Q: The target is a DUF2845 domain-containing protein from Pseudomonadota, possibly just one domain of it: MRSALLIGLTVVAATVAGPAHADGMRCGSRLVRDGDARAEVRAFCGEPADVQTRTILRRPTYTVGGRIFYSGDGLIEIPVETWTYNFGPNKLMRRVRFIDGIVEEVETLGYGYNDPQRGSYAGR

The starting binder is a nanobody: QLQLVESGGGLVQAGGSMRLSCAASGSIGLFSYGWHRQAPGKQRELVAAIFLSGTYYDDSVKGRFTISRDNTKNTVYLQMNSLKVEDTAVYYCARTRLSTGDPLYWGQGTQVTVSS

Folding the sequences together gives this model.
């Protein structure tokens, strides 16, 4: 059978969902990801090793199909709160960025460190 | 987890009015929101967007539809007036990721049917 065999391989190949899992921070059985609330992150993961707050400037946009829509607003000040979690020297640290109390991004950092003031670590 | 829930859809006669609501489970604060619609057999299209202080409307609805927000109720609205049969679609609310403007968080949609 001519082409029929070709597919076998295929279809699939074409259907490979991107490997685009969100980077996340696992705390027990819970995966912290974008969209989670700050209170949930604190409840599941405990207190971070560091909290930083800063203001960034962004122009509001809406993007559809590669087109970017603007309202004519100028830059607005956006408070950004960043939590860094240290899980010890044998695990990667995580940084959670909050905008308006909601996780915007979870970033993976390098290996952590021993914190002599800490008895245990909540997540990884 | 941020959730968006649309409501207010239903059946309406041409020339009529209807208001859709998009209730967010958290603050709608600084984020941009959009109403999209998808008619049978067509691609989903942006109908209106609301920013912190401004709005956008597709030409097909300009002058007839008004997007608004109520930050105290964490709700975004779409007021639809002078409805046409062509406005029949499933309407979806979306919130953008702030860094890119991409509509990332979606509701499940509400059906609007305009009869002649």
């Amino acid at each position: 059978m001519r082409s029929a065999l070709l597919i076998g391989l295929t279809v699939v190949a074409a259907t490979v969902a991107g490997p685009a899992h969100a980077d996340g921070m696992r705390c027990g059985s819970r995966l912290v990801r974008d969209g989670d609330a700050r209170a949930e992150v604190r409840a599941f993961c405990g207190e971070p090793a560091d909290v930083q707050t800063r203001t960034i400037l962004r122009r509001p946009t809406y993007t559809v199909g590669g087109r970017i829509f603007y309202s004519g607003d100028g830059l607005i000040e956006i408070p950004v709160e960043t939590w860094t979690y240290n899980f010890g020297p044998n695990k990667l640290m995580r940084r959670v960025r909050f905008i308006d109390g909601i996780v915007e991004e979870v970033e993976t950092l390098g290996y952590g460190y021993n914190d002599p003031q800490r008895g245990s670590y909540a997540g990884r | 987890q941020l959730q968006l829930v649309e409501s207010g859809g239903g059946l309406v006669q041409a020339g009529g009015s209807m208001r859709l609501s998009c209730a967010a489970s958290g603050s709608i604060g600084l984020f941009s929101y959009g109403w999209h619609r998808q008619a049978p057999g067509k691609q989903r299209e942006l109908v209106a967007a609301i920013f912190l202080s401004g709005t956008y409307y597709d030409d097909s609805v300009k002058g007839r539809f008004t997007i608004s927000r109520d930050n105290t109720k964490n709700t975004v609205y779409l007021q639809m007036n002078s409805l046409k049969v062509e406005d029949t679609a499933v309407y979806y609310c979306a919130r953008t990721r702030l860094s890119t403007g991409d509509p990332l968080y979606w509701g499940q949609g509400t059906q609007v049917t305009v009869s002649s």

Where does it sit?

A: Against the target's strands and loops, around Tyr62, Phe69, Ile78 and Ile99 and the acidic Asp34, Asp100 and Glu104. All structures and binding effects here are computed, not measured. Numbering is sequential along each chain, not by an antibody scheme.

Q: How would the binder mutation Ser32→Glu change the interaction?

A: It is predicted to weaken it. This CDR1 serine hydrogen-bonds to the backbone of target Thr61, a bond glutamate's charged side chain cannot donate. The variant has no reliable pose to confirm that explanation.

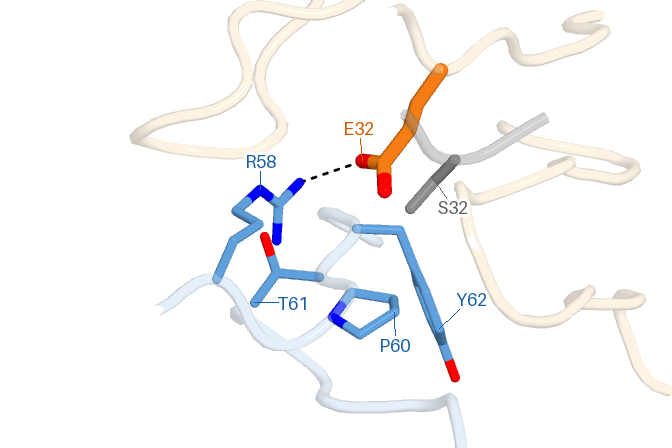
Ser32→Glu near target Arg58, Thr61 and Tyr62, with the old side chain gray, the new orange and target residues blue. Throughout, dashed lines are the polar contacts of just the one model drawn; the text follows the consensus of the predictions, so the two can differ.

Q: Does Leu30→Gly/Ser53→Glu/Gly54→Phe/Arg97→Lys weaken or strengthen the grip?

A: It weakens the predicted grip. Binder Leu30 rests against target Ile78, while binder Ser53 and Arg97 bond to target Asp73 and Asp34. The new contacts are uncertain, and no single mutation can be blamed.

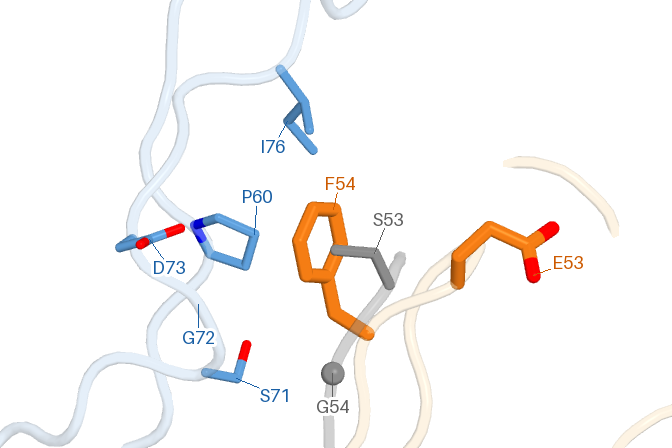
Gly54→Phe/Ser53→Glu near target Ser71, Asp73 and Ile76.

Q: Does Ser99→Gly/Tyr105→Lys undermine the parent sequence, the best design so far?

A: Yes, severely, in the prediction. These CDR3 residues normally meet target Glu104 and Gly35, respectively. A looser loop or the missing ring might matter, but no dependable pose emerges.

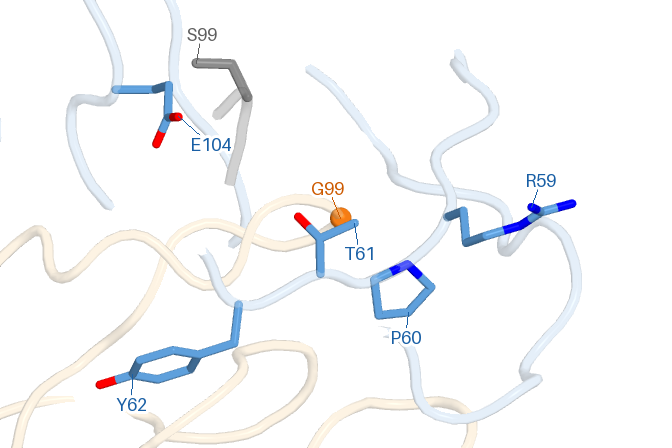
Ser99→Gly overlaid on the earlier pose, near target Thr61 and Glu104.

Q: Does Thr96→Phe make a better binder?

A: No, a much worse one is predicted. This small CDR3 threonine sits against target Tyr62. A phenyl ring may not fit there, though the variant's placement is unresolved.

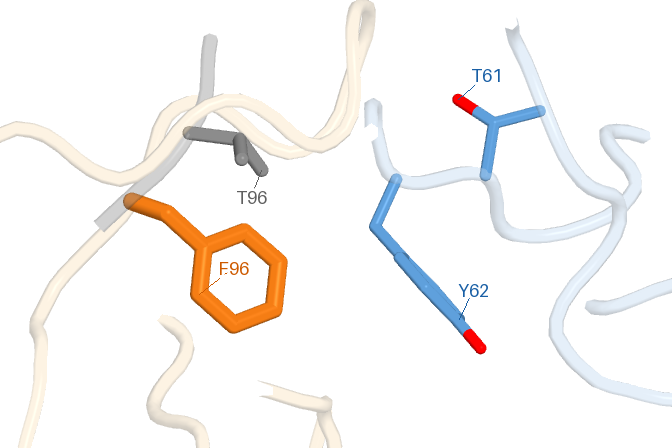
Thr96→Phe near target Thr61 and Tyr62.

Q: Any binding benefit from Gly34→Asp/Gly54→Ala/Arg97→Gly/Gly101→Asp?

A: None, it's a large predicted liability. Binder Arg97 pairs with target Asp34, and binder Gly101 shares a backbone hydrogen bond with target Thr63. Losing arginine and adding acids may suit this acidic site poorly, but the new arrangement is unclear.

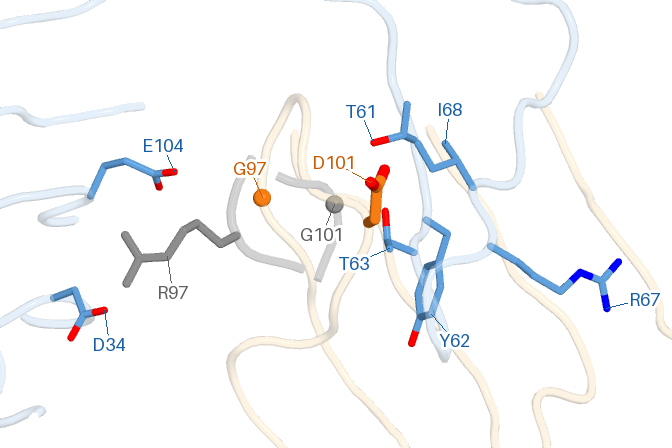
Gly101→Asp/Arg97→Gly overlaid on the earlier pose, near target Asp34 and Thr63.

Q: How would Asp102→Glu/Pro103→Tyr change the interaction?

A: It is expected to weaken it greatly. In CDR3, Asp102 only grazes target Thr63, while binder Pro103 lies against target Tyr62. Proline's compact, rigid ring may matter, although there is no trustworthy pose to check.

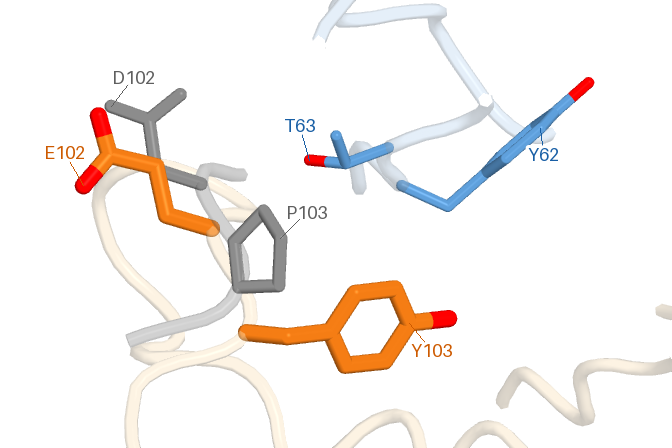
Pro103→Tyr/Asp102→Glu near target Tyr62 and Thr63.

Q: Does Gly101→Gln weaken or strengthen the grip?

A: It weakens the computed grip. The variant cannot be placed reliably, so the fate of the backbone bond to target Thr63 is unknown.

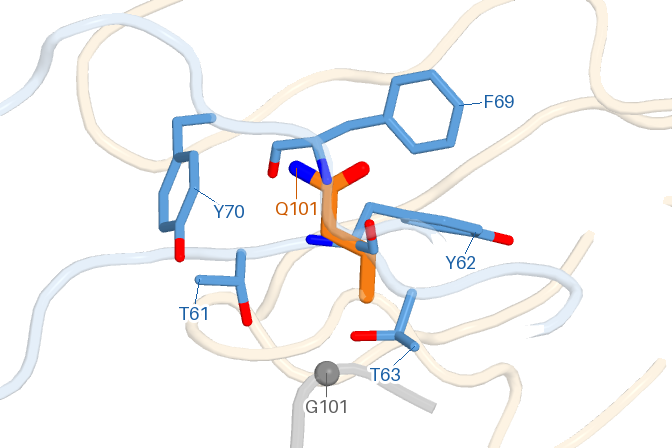
Gly101→Gln overlaid on the earlier pose, near target Thr61, Tyr62 and Thr63.

Q: Does Gly34→Met undermine the parent sequence?

A: Yes, predicted binding falls sharply. This CDR1 glycine brushes target Tyr62, and having no side chain may leave room for that ring. Where methionine would sit is uncertain.

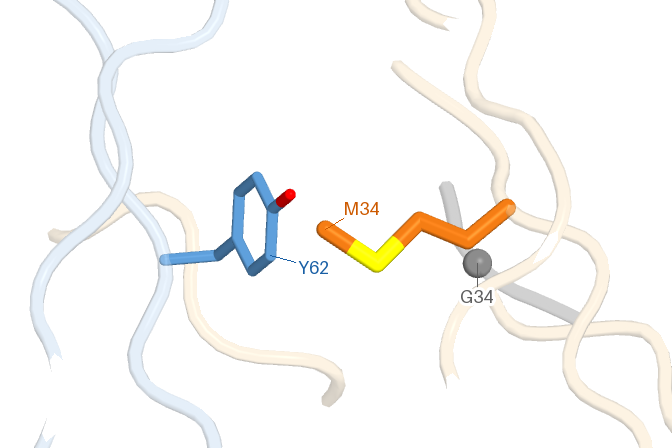
Gly34→Met near target Tyr62.

Q: Does Phe51→Tyr/Leu104→Asp make a better binder?

A: No, a far worse one is expected, with no clear pose. In CDR2, Phe51 nestles among target Pro60, Tyr62, Phe69 and their neighbors, while binder Leu104 skims target Asp34. Either a buried hydroxyl or repulsion between acids could hurt.

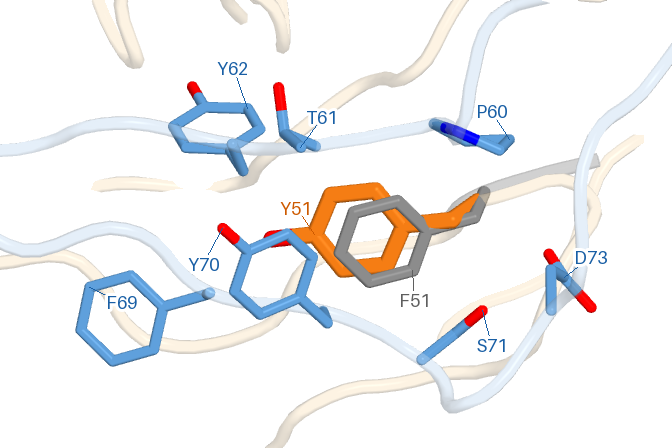
Phe51→Tyr overlaid on the earlier pose, near target Pro60, Tyr62 and Phe69.

Q: Any binding benefit from Leu52→Gly?

A: Yes, a predicted benefit, and this becomes the parent sequence. The CDR2 leucine leans on target Ile76, whereas glycine only grazes target Pro60 and Asp73. Binder Asp102 gains contact with target Thr63, but other packing is lost, so the contacts don't readily explain the improvement.

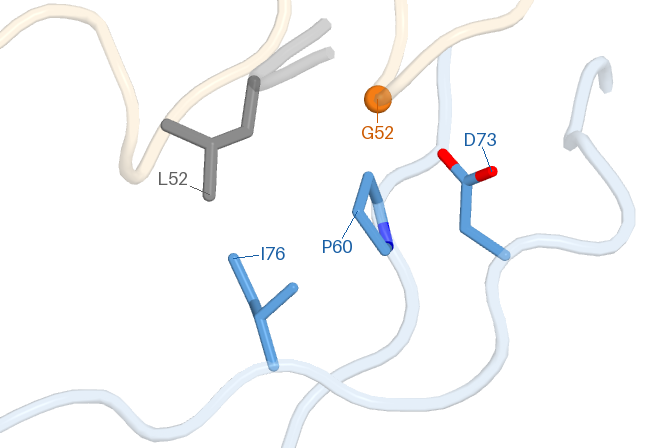
Leu52→Gly near target Pro60, Asp73 and Ile76.

Q: How would Gly26→Lys/Ser27→Tyr change the interaction?

A: It likely wouldn't, by the prediction, so neither is kept. In CDR1, Lys26 hardly reaches target Asp100, like the glycine before it. Binder position 27 trades a backbone hydrogen bond to that aspartate for packing, while binder Ser25 gains a bond to it, perhaps an even exchange.

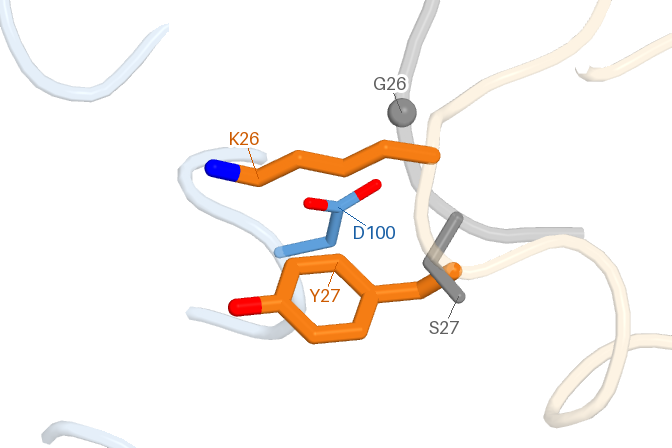
Ser27→Tyr/Gly26→Lys near target Asp100.

Q: On this parent sequence, does Ser32→Glu weaken or strengthen the grip?

A: It greatly weakens the modelled grip. Glutamate gains a salt bridge to target Arg58 but gives up serine's bond to the target Thr61 backbone and its packing against target Tyr62. That close fit seems worth more than the charge pair.

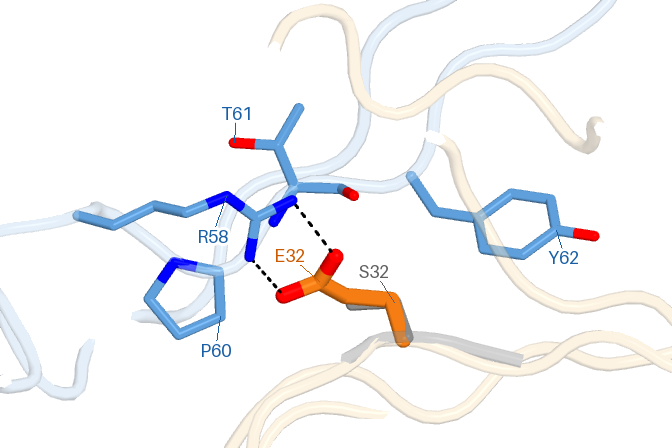
Ser32→Glu near target Arg58, Thr61 and Tyr62.

Q: Does Gly101→Gln undermine this parent sequence?

A: Yes, predicted binding drops. The backbone bond to target Thr63 disappears, and glutamine makes only glancing contact with target Thr61 and Tyr62. Binder Arg95 also loses a salt bridge to target Glu104.

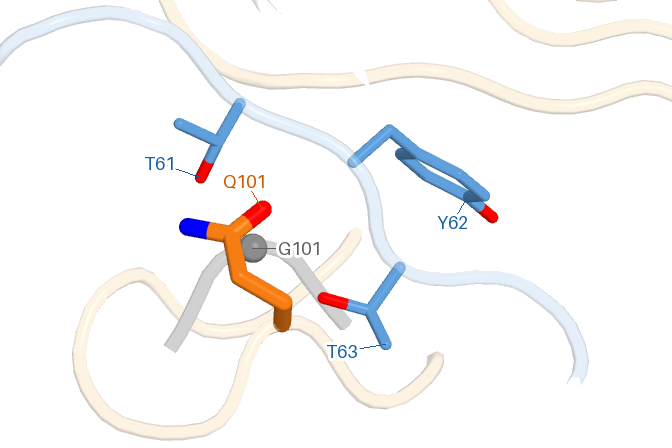
Gly101→Gln near target Thr61, Tyr62 and Thr63.

Q: Does Gly34→Leu/Tyr56→Phe make a better binder?

A: No, a much worse one is computed. The pose shifts, and neither new residue holds a steady contact, whereas CDR2's Tyr56 rests against target Phe69 in the parent sequence. Crowding at binder position 34 would fit the aspartate and methionine results too, though this pair doesn't isolate it.

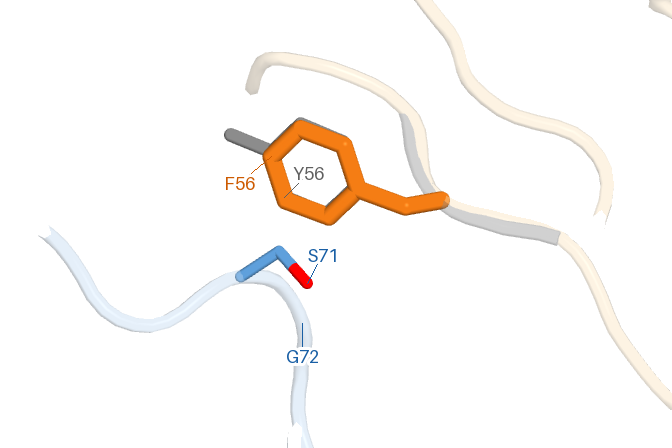
Tyr56→Phe near target Ser71 and Gly72, with the old binder overlaid on the new pose.

Q: Any binding benefit from Ser32→Glu/Ser53→Glu?

A: None, it's a major predicted liability, without a settled pose. The serines hydrogen-bond to target Thr61 and Asp73, respectively. The first mutation is costly alone, and the second may add repulsion from that aspartate.

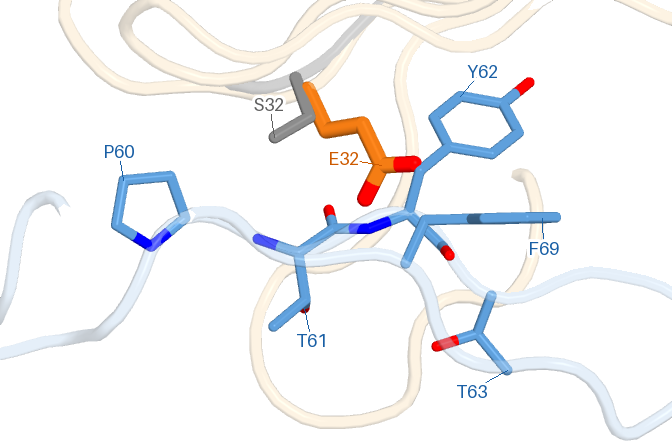
Ser32→Glu overlaid on the earlier pose, near target Thr61 and Tyr62.

Q: How would Leu30→Tyr/Tyr33→Val/Phe51→Ala/Asp102→Glu change the interaction?

A: It is predicted to strengthen it, and all four carry forward. Binder Tyr30 keeps leucine's contact with target Ile78 and adds target Pro79 and Ile99, a nonpolar patch that plausibly suits a broad ring. Binder position 51 goes from touching target Thr61, Phe69 and Tyr70 to target Pro60 and Tyr70. The other two mutations leave their contacts unchanged, and none can take sole credit.

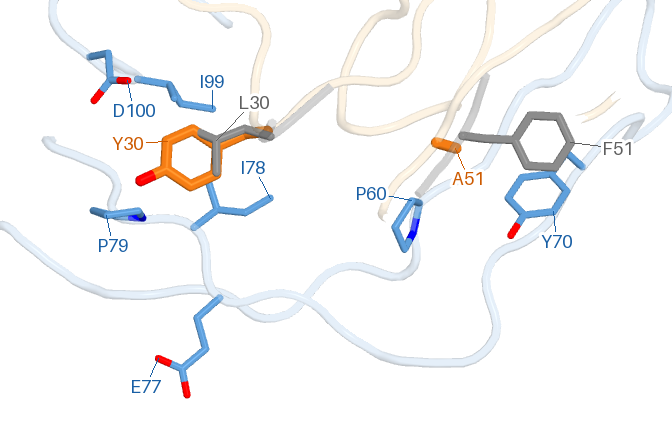
Phe51→Ala/Leu30→Tyr near target Pro60, Tyr70, Ile78, Pro79 and Ile99.

Q: Does Ser99→Asp/Glu102→Tyr/Pro103→Ser/Leu104→Asn weaken or strengthen the grip?

A: It sharply weakens the expected grip. Binder Glu102 lies against target Thr63, and binder Pro103 against target Tyr62 and Val64; the other two make little contact. Losing proline is again a suspect, but the new geometry is undetermined.

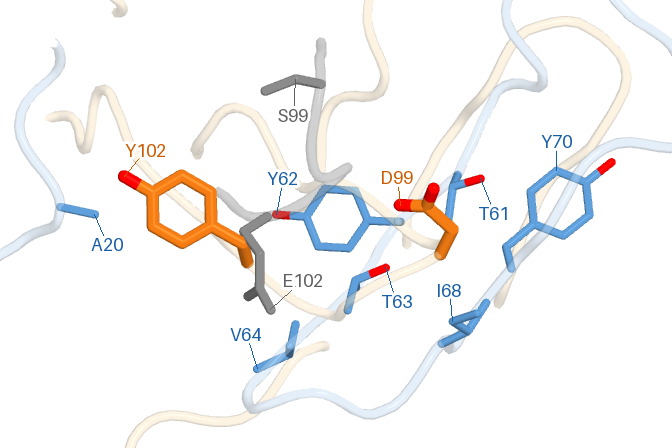
Ser99→Asp/Glu102→Tyr overlaid on the earlier pose, near target Tyr62, Thr63 and Val64.

Q: Does Gly52→Asn/Ser99→Met undermine the parent sequence?

A: Yes, heavily, in the prediction. The original residues just skim target Pro60 and Arg58, respectively, and the variant lacks a credible pose, so contacts don't explain the loss.

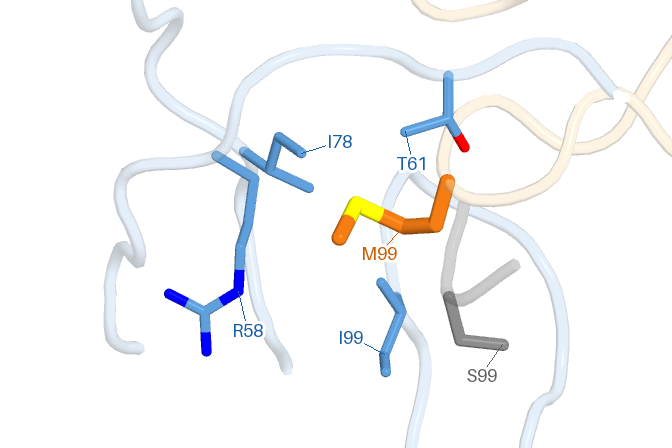
Ser99→Met near target Arg58, Thr61, Ile78 and Ile99.

Q: Does Gly29→Arg/Gly101→Gln make a better binder?

A: Yes, it is predicted to, and both are kept. In CDR1, Arg29 forms a salt bridge with target Asp100, where glycine has no steady contact. Binder Gln101 now retains the backbone bond to target Thr63 and adds hydrogen bonds to the backbones of target Arg59 and Thr61. Since it hurts alone in earlier designs, its effect may depend on the surrounding mutations, or arginine may supply the gain.

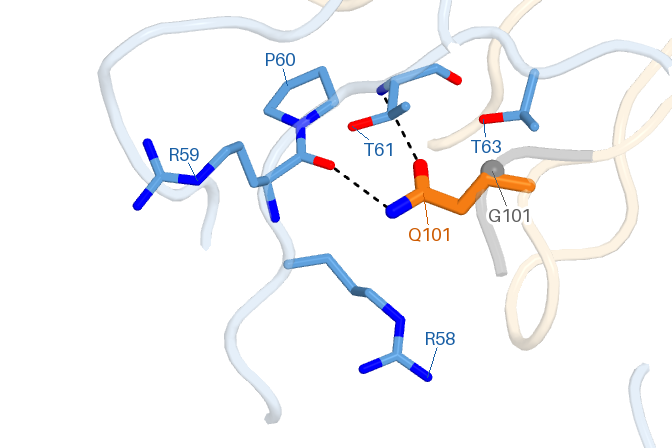
Gly101→Gln near target Arg59, Thr61 and Thr63.

Q: Which design is best overall?

A: That one, carrying Gly29→Arg/Leu30→Tyr/Tyr33→Val/Phe51→Ala/Leu52→Gly/Gly101→Gln/Asp102→Glu. It is predicted to bind far better than the start, with moderate confidence in its interface. Its sequence is: QLQLVESGGGLVQAGGSMRLSCAASGSIRYFSVGWHRQAPGKQRELVAAIAGSGTYYDDSVKGRFTISRDNTKNTVYLQMNSLKVEDTAVYYCARTRLSTQEPLYWGQGTQVTVSS

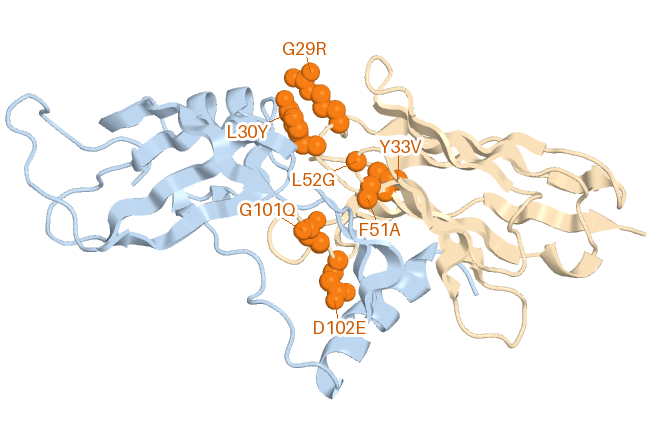
The final complex, with the target pale blue, the binder pale orange and side chains that differ from the start as orange spheres.

Q: What does this target want from a binder?

A: The predictions favor a close fit around target Tyr62, with compact binder residues at Ser32, Gly34, Thr96 and Pro103, supported by framework His36 and Leu46. They also favor glycine over leucine at binder position 52.

The best model puts binder Tyr30, Phe31 and Leu98 over the nonpolar target Ile78 and Ile99. It pairs binder Arg29, Arg95 and Arg97 with target Asp100, Glu104 and Asp34, respectively, and keeps the backbone bond from binder position 101 to target Thr63. Binder Arg29, Tyr30, Ala51 and Gln101 are supported only in combination with other mutations.

The predictions argue against glutamate at binder position 32, bulk at 34 or 96 and, less directly, replacing binder Pro103 or Arg97.